Replacements in a minibinder against a Deinococcus Ohr peroxiredoxin

The site on this Ohr-subfamily peroxiredoxin from Deinococcus posed a mixed chemical problem. A strand edge offered backbone hydrogen bonds, the surface beside it interspersed leucines and valines with polar groups, and a nearby loop was rich in arginine. A binder had to cover the nonpolar parts while accommodating the charges around them.

Target sequence: MTQELKPLFTATSLVTGGRSGDLQLGRDRTPLTLRPARTRRAGTDPEELFAAGYAACYLSALNEVADARRVRVSGAQALGQVTLNVTDAGEYILSVALHVYLPDVAHDEALDLMRAAHAVCPYSHAVRGNIEVTLVAADAPLS

Starting binder, a 76-residue minibinder: SLLARLRKRYAKIEVLAAPIGLVPTKEGLTEHYFVVLRVVDKDAEDPDEEEYLTVAFKTEEEQDAFAAEVRAANAQ

The two are predicted to dock like this:
């Protein structure tokens, strides 16, 4: 509770309009359109952005754990699925499934790596004890 | 049934895979058996837009039974 934080870096993104609006993503201000989910309009939404960030961060954590254990995970993939839910009380809450494909890794070792990655991933740490995160060991390349 | 509930919202429910994975419980992350489905949301503006659903079961028997139920329904 009283642990001090030492900042490594800060990333910034600017949003106007919300779910129907505009996003300037990151340092390069990459323009993206924000649109409601399940519409024909081109663009993205907050759940897709959370899924992309989480999958990327999780896979990086997995690569680091594998490297420390000297396990080759060349060709590893992560697919993030973020669901927007509503509770009986009318509250909105996310849930996450992360699908991980680890070619040439036995399922038991894959699950061990996935547990270890989940323990150290900053996104996992941020949501621990709050939302459901499911980890799935895929049998084939993700698409 | 779970399939009956899914059919209220989704069309073209197809089994893509039956992998293993981890689900959070009070005891921590525990192994579960999954069925990954490819579906089309009936309310989607693009009727050809597919999405993936993941359903978790505690046992391999339940996983196998659900996958078989979906496949049998598609064979009709």
């Amino acid at each position: 509770m009283t642990q001090e934080l030492k900042p490594l870096f800060t990333a910034t993104s600017l949003v106007t309009g919300g779910r129907s609006g505009d996003l300037q993503l990151g340092r390069d201000r990459t323009p993206l359109t924000l649109r409601p989910a399940r519409t024909r309009r081109a663009g993205t939404d907050p759940e897709e952005l959370f899924a992309a960030g989480y999958a990327a961060c999780y896979l990086s954590a997995l690569n680091e754990v594998a490297d420390a254990r000297r396990v080759r995970v060349s060709g590893a993939q992560a697919l993030g699925q973020v669901t927007l839910n509503v509770t009986d009380a009318g509250e909105y809450i996310l849930s996450v499934a992360l699908h991980v494909y680890l070619p040439d890794v036995a399922h038991d070792e894959a699950l061990d790596l996935m547990r270890a990655a989940h323990a150290v991933c900053p996104y996992s740490h941020a949501v621990r004890g709050n939302i459901e995160v499911t980890l799935v060991a895929a049998d084939a390349p993700l698409s | 049934s779970l399939l009956a509930r899914l059919r209220k919202r989704y069309a073209k429910i197809e089994v893509l895979a039956a992998p293993i994975g981890l689900v959070p419980t009070k005891e921590g992350l525990t192994e579960h058996y999954f069925v990954v489905l490819r579906v089309v949301d009936k309310d989607a503006e693009d009727p050809d837009e597919e999405e993936y659903l993941t359903v978790a079961f505690k046992t391999e028997e339940e996983q196998d039974a659900f996958a078989a139920e979906v496949r049998a329904a598609n064979a009709q």

The binder's first strand began paired with the target's backbone at Leu135 and Ala137, its second and third strands lay over the adjoining surface, and the loop between those two met the target's arginines. Each mutant was made from, and compared with, the best design so far, called the incumbent. All structures and outcomes here were computed from predicted interfaces, and none was measured.

1. Y52W outperformed the starting design in silico and became the incumbent. On the binder's third strand, Tyr52 had only grazed the target's Gln81 and Ser143. Trp52 lay against the target's Leu79, Gln81, His99 and Leu142 and hydrogen-bonded to Gln81 through its backbone, while binder Val36 also reached His99. The larger indole ring probably covered a partly nonpolar patch that tyrosine had left open.

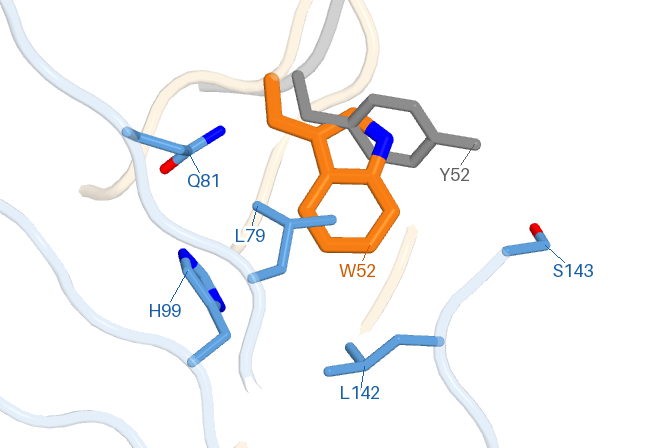
Y52W beside target Leu79, Gln81, His99 and Leu142, with the old side chain in gray, the new one in orange and target residues in blue. The close-ups each come from a single predicted structure, whose polar contacts are dashed; the description keeps to bonds found in a majority of the models.

2. P19V/I20V came out behind in the prediction and was dropped. On the first strand, Val19 traded proline's contact with target Val136 for one with Asp139, a poorer partner for a hydrocarbon. Val20 kept the backbone bond to target Ala137 and the contact with His107, but fell short of Leu111. Either loss of nonpolar contact could have been responsible.

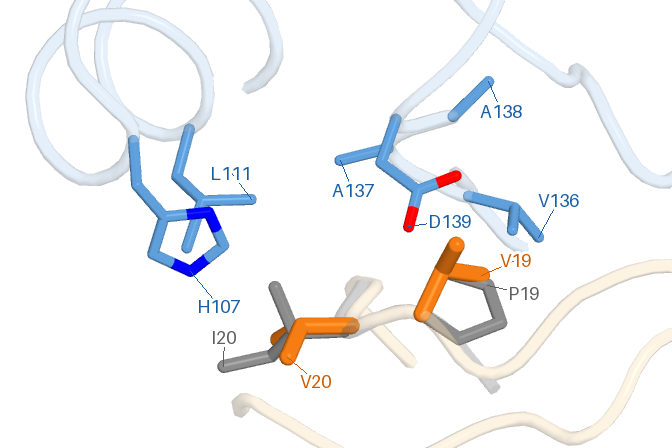
P19V/I20V with target His107, Leu111, Val136, Ala137 and Asp139.

3. R9L/E45A ranked worse and was not kept. Leu9 removed a positive charge from the binder's first helix near target Arg38, but made no lasting contact itself. In the loop, Glu45 had touched target Thr39 and hydrogen-bonded with Arg38 and Arg40, whereas Ala45 merely brushed those arginines. Binder Val23 also left target Thr134. The lost loop bonds were a possible cause, though the replacements were not separated.

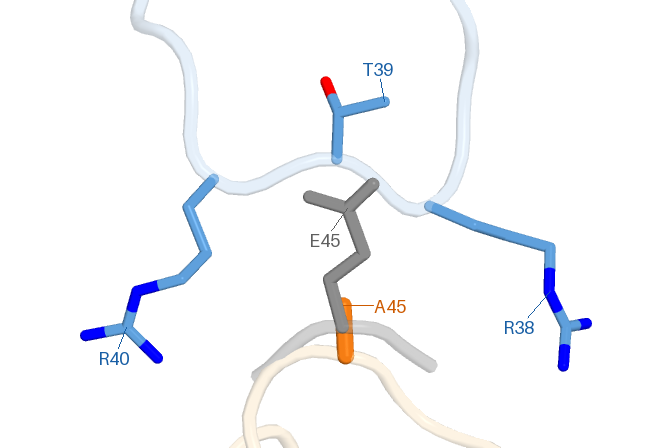
E45A with target Arg38, Thr39 and Arg40.

4. P19N left predicted affinity about the same, and the incumbent stayed. Asn19 preserved the first strand's contact with target Val136 and added one with Ala137. A small polar amide was evidently an acceptable substitute for proline here, though the extra contact brought no clear benefit.

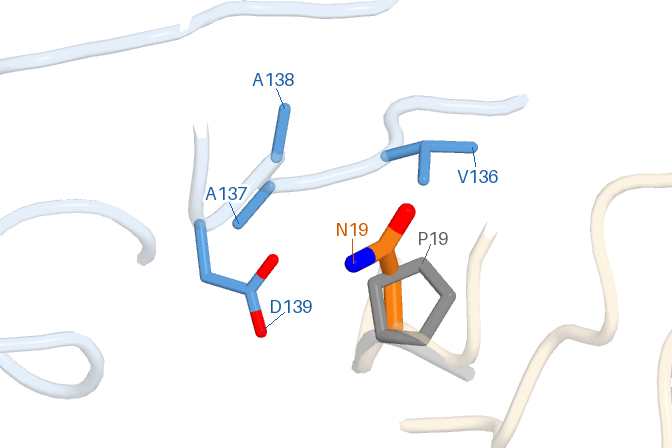
P19N with target Val136, Ala137, Ala138 and Asp139.

5. F34L/D46P ranked level with the incumbent and was set aside. On the second strand, Phe34 had spanned target Thr134 and Val136, but the smaller Leu34 reached only Val136. In the loop, Pro46 rested against target Arg40, which aspartate had scarcely met, and the backbone of binder Asp43 bonded to target Arg38. These gains may have offset thinner contact along the strands.

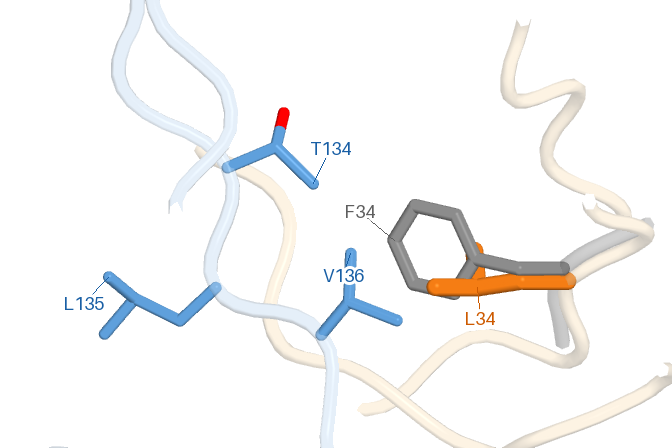
F34L with target Thr134, Leu135 and Val136.

6. L29M/E45M made no real difference in silico and was not adopted. Met29, on the second strand, retained the backbone bond to target Arg115 and the contact with His118, while its side chain shifted from Arg115 to Leu135. Met45 gave up glutamate's hydrogen bonds to the target loop. Their loss at no net cost weakened the case that those bonds alone explained mutant 3.

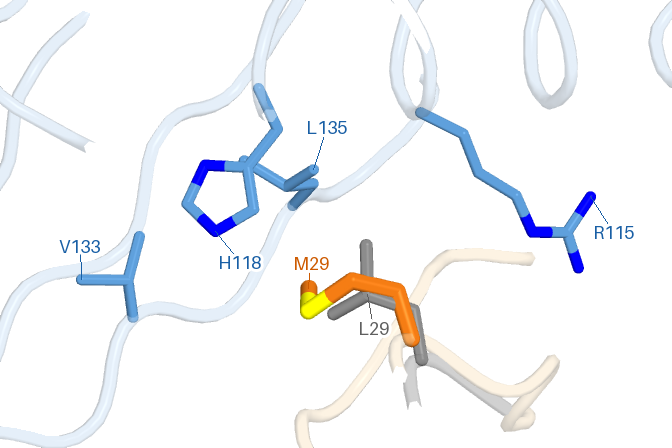
L29M with target Arg115, His118, Val133 and Leu135.

7. R9F/E49K came out even in the prediction, leaving the incumbent in place. Phe9 removed the helix's charge near target Arg38 without finding a partner. In the loop, Glu49 had only skimmed that arginine, and Lys49 now sat near the similarly charged target Arg35. Binder Asp43 and Ala44 moved against Arg38. One repulsion had plausibly been exchanged for another.

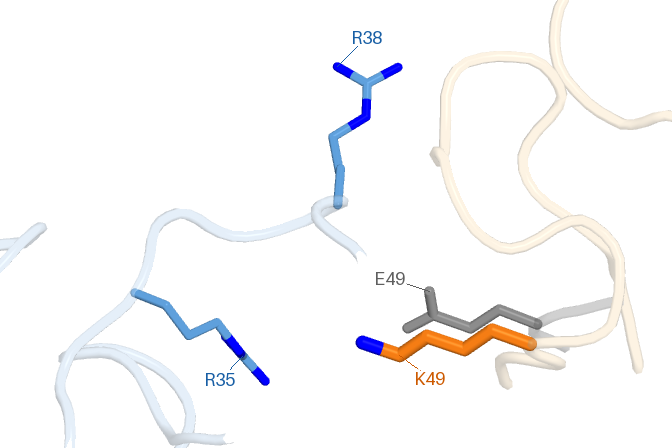
E49K with target Arg35 and Arg38.

8. L22G/L29D was expected to be a far weaker binder and was discarded. No reliable bound arrangement emerged, so new contacts could not be described. Leu22, on the first strand, had lain against target Arg115 and Leu135 and paired with the backbone of Leu135, while binder Leu29 had covered target Arg115 and His118. Glycine removes the side chain and loosens a strand, and aspartate is costly to bury, so together they probably dismantled a hydrophobic anchor.

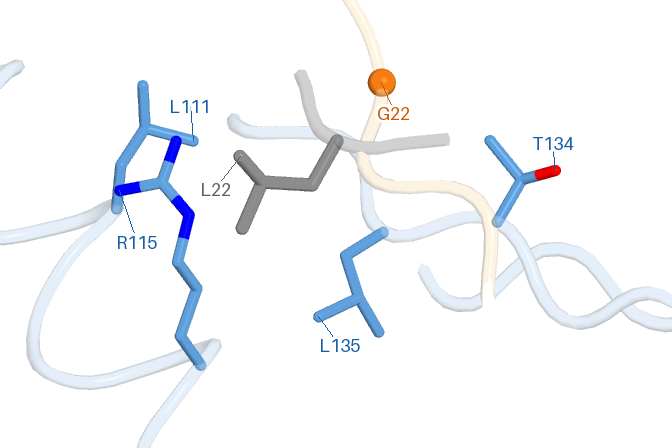
L22G with target Leu111, Arg115, Thr134 and Leu135.

9. With L22M/A44S, predicted affinity held about steady, and the incumbent was retained. Met22 kept leucine's backbone pairing and its contacts with target Arg115 and Leu135, and also reached Leu111. Ser44, in the loop, stayed as marginal to target Arg38 as alanine had been. A flexible hydrophobic chain of similar size seemed to serve at position 22.

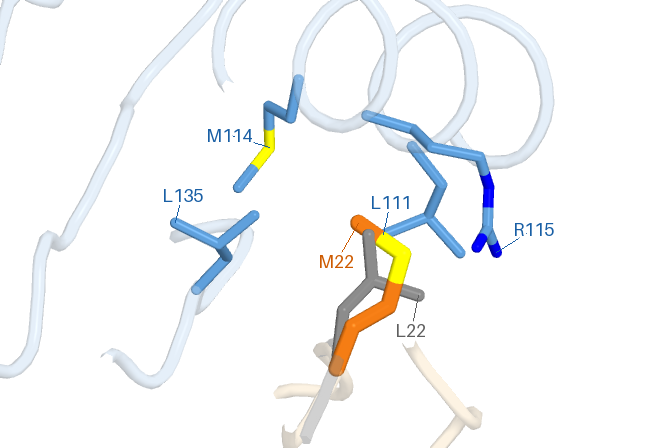
L22M with target Leu111, Met114, Arg115 and Leu135.

10. I20L/T30Q ranked about the same and was not carried forward. Leu20 maintained the first strand's backbone bond to target Ala137 but lost isoleucine's contacts with His107 and Leu111. On the second strand, Gln30 gave up threonine's faint contact with target Arg115. The tolerance suggested that these side-chain contacts were dispensable, which cast doubt on blaming Val20 alone for mutant 2.

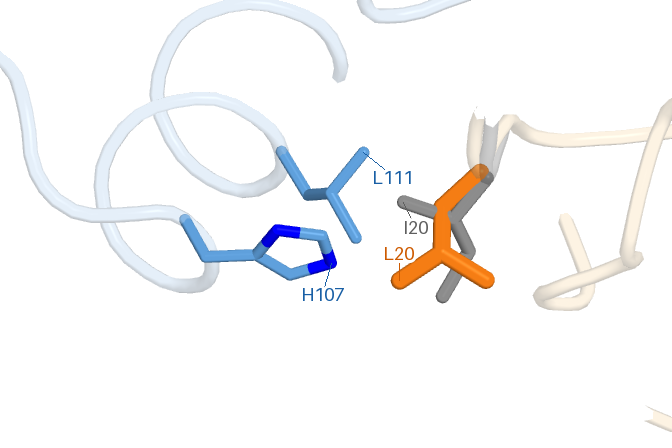
I20L with target His107 and Leu111.

11. V23L/E49R came out ahead in the prediction and became the incumbent. Leu23, on the first strand, met target Thr134 as valine had, though with a longer nonpolar side chain. Arg49 formed a salt bridge from the binder's loop to target Glu48, at the price of approaching target Arg35. Either the new ion pair or a better fit at Thr134 could have supplied the gain.

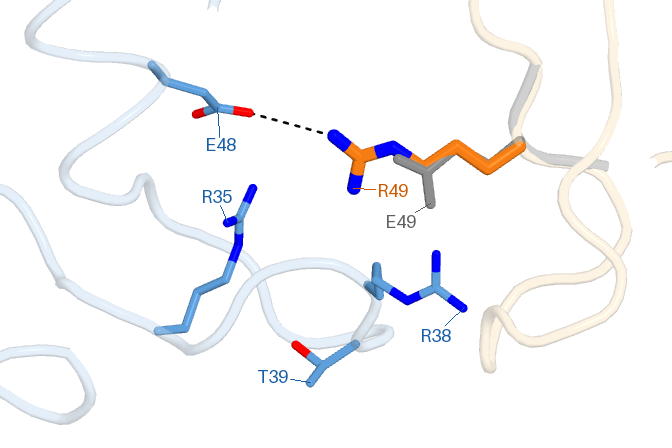
E49R with target Arg35, Arg38, Thr39 and Glu48.

12. L23I/E45D underperformed in silico and was dropped. Asp45 reproduced glutamate's contacts with target Arg38, Thr39 and Arg40. Ile23, however, made only glancing contact with target Glu132 and Thr134, and neighbouring binder Pro24 lost Glu132. Suspicion therefore fell on position 23, where branching close to the backbone may have fitted less well than leucine's shape.

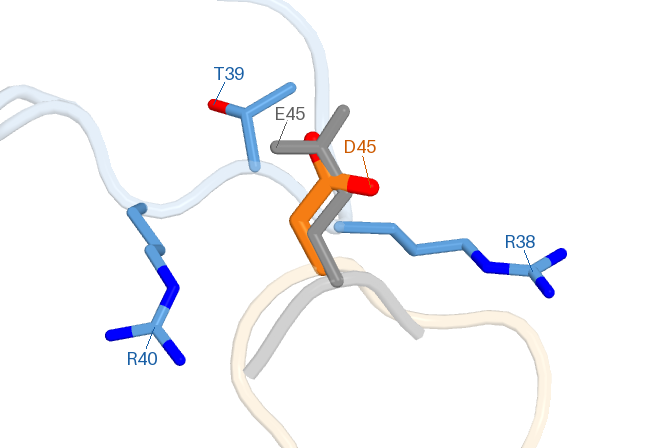
E45D with target Arg38, Thr39 and Arg40.

13. R49E produced no appreciable change in predicted affinity, so the incumbent kept Arg49. Restoring glutamate removed both the salt bridge to target Glu48 and the repulsion from target Arg35, leaving only a slight touch on Arg38. The attraction and repulsion may have cancelled. Because Leu23 remained, this reversal pointed to V23L as the likelier source of the gain in mutant 11.

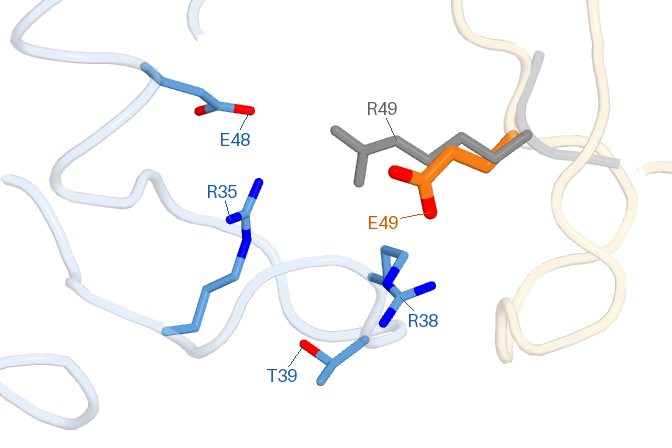
R49E with target Arg35, Arg38, Thr39 and Glu48.

14. P19N/A44Q ranked better and took over as the incumbent. Asn19 again touched target Val136 and Ala137, and the longer Gln44 reached from the loop to lie against target Arg38. On the third strand, binder Trp52 and Thr54 regained hydrogen bonds to target Gln81, although binder Leu23 lost Thr134. Since P19N alone had been neutral in an earlier background, Gln44 or the combination was the more plausible cause.

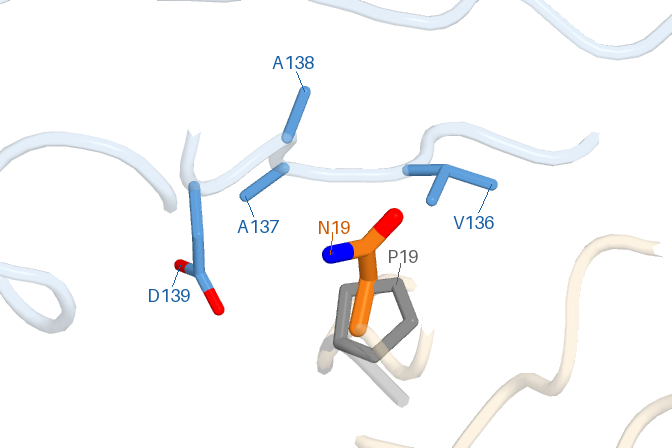
P19N with target Val136, Ala137, Ala138 and Asp139.

15. Predicted affinity rose with D41H/Q44S, which became the incumbent. On the second strand, Asp41 had formed a salt bridge with target Arg38; His41 instead hydrogen-bonded to that arginine and lay against it. Ser44 stayed in contact with it too, binder Glu51 supplied a new salt bridge, and binder Arg9 was no longer close. The gain probably reflected this wider rearrangement around the guanidinium group and could not be assigned to either replacement.

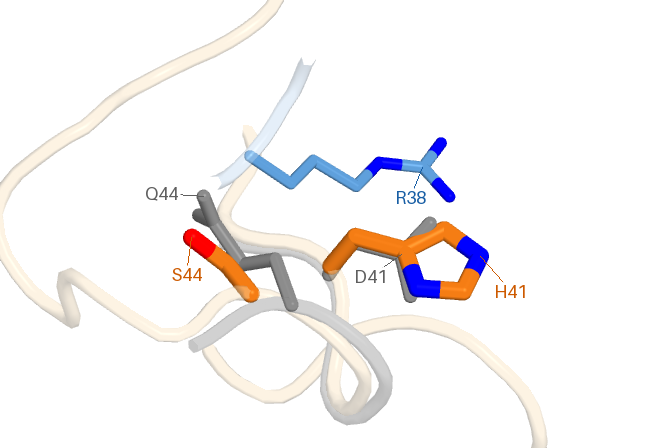
D41H/Q44S with target Arg38.

16. A18R/F34L came out far behind in the prediction and was rejected. On the first strand, Arg18 skirted target Asp139 just as alanine had, forming no salt bridge, and Leu34 again lost target Thr134. Binder Asn19 lost a hydrogen bond it had acquired to Asp139, while binder Ile20 and Pro24 left target His107 and Val133. F34L had been tolerated in mutant 5, so the bulky Arg18 may have unsettled the strand, though the partner replacement and background differed.

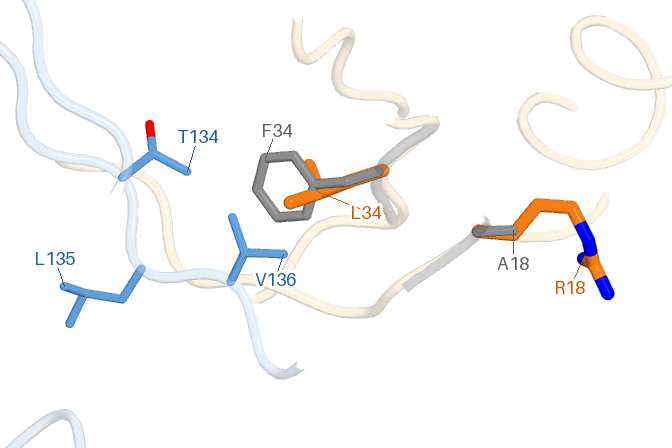
A18R/F34L with target Thr134, Leu135 and Val136.

17. Predicted affinity fell sharply with L22Y/E51N, and the incumbent stood. Tyr22 kept leucine's contacts and added a hydrogen bond to target Arg115, but binder Leu29 lost its backbone bond to that arginine and binder Glu31 left target Leu111. On the third strand, Asn51 abandoned the salt bridge to target Arg38, although binder Asp43 formed another. Crowding by the rigid ring, loss of the Glu51 charge, or both could have done the damage.

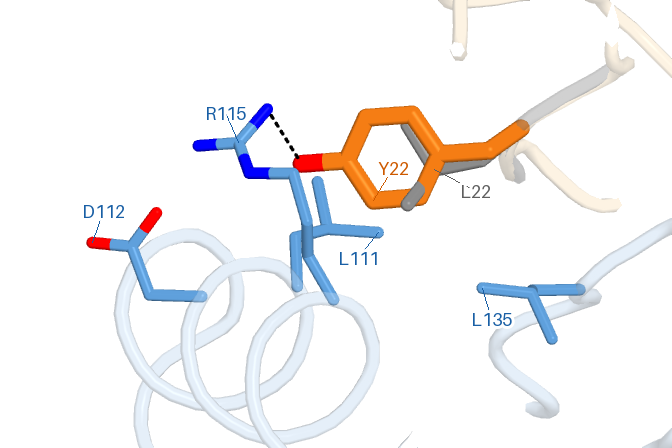
L22Y with target Leu111, Asp112, Arg115 and Leu135.

18. L29V/R38E ranked far worse and was discarded. Both replacements lay on the second strand. Val29 kept the backbone bond to target Arg115, and the binder's own residue 38 had no persistent target contact as either arginine or glutamate. Binder Asn19 switched its hydrogen bond from target Asp139 to the Ala137 backbone, and binder Ser44 left target Arg38. These modest shifts did not explain so large a drop.

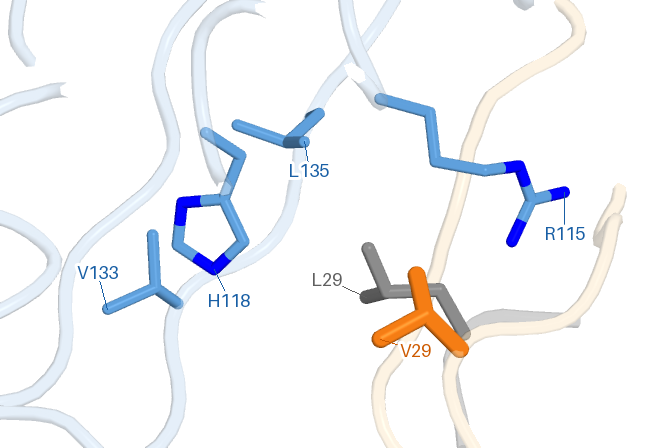
L29V with target Arg115, His118, Val133 and Leu135.

The best design overall was mutant 15, which carried P19N/V23L/D41H/A44S/E49R/Y52W relative to the start. It ranked far better than the starting binder, and its interface was predicted with confidence.

Final binder: SLLARLRKRYAKIEVLAANIGLLPTKEGLTEHYFVVLRVVHKDSEDPDREEWLTVAFKTEEEQDAFAAEVRAANAQ

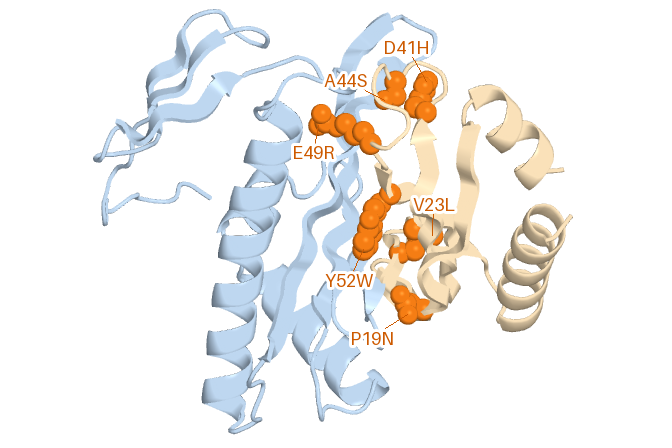
The whole final complex, with the target in pale blue, the binder in pale orange and side chains that differ from the start as orange spheres.

For this target, the predictions favored a binder strand paired through positions 20 and 22 with target Ala137 and Leu135, with leucine or methionine at 22 against target Leu111 and Arg115. Leucine appeared preferable at binder position 23, and leucine or methionine served at 29. The clearest gain came from tryptophan at binder position 52, covering target Leu79, Gln81 and His99, with binder Thr54 hydrogen-bonding nearby. Target Arg38 was best accommodated by a mixed polar setting of binder His41, Ser44 and Glu51, while binder position 49 accepted either charge.

The predictions most strongly disfavored stripping the hydrophobic side chains from binder positions 22 and 29 together. Tyrosine at 22 with loss of the acid at 51, arginine at 18 with leucine at 34, and valine at 29 with glutamate at 38 were also combinations to avoid, although no single member of these pairs was shown to be the cause.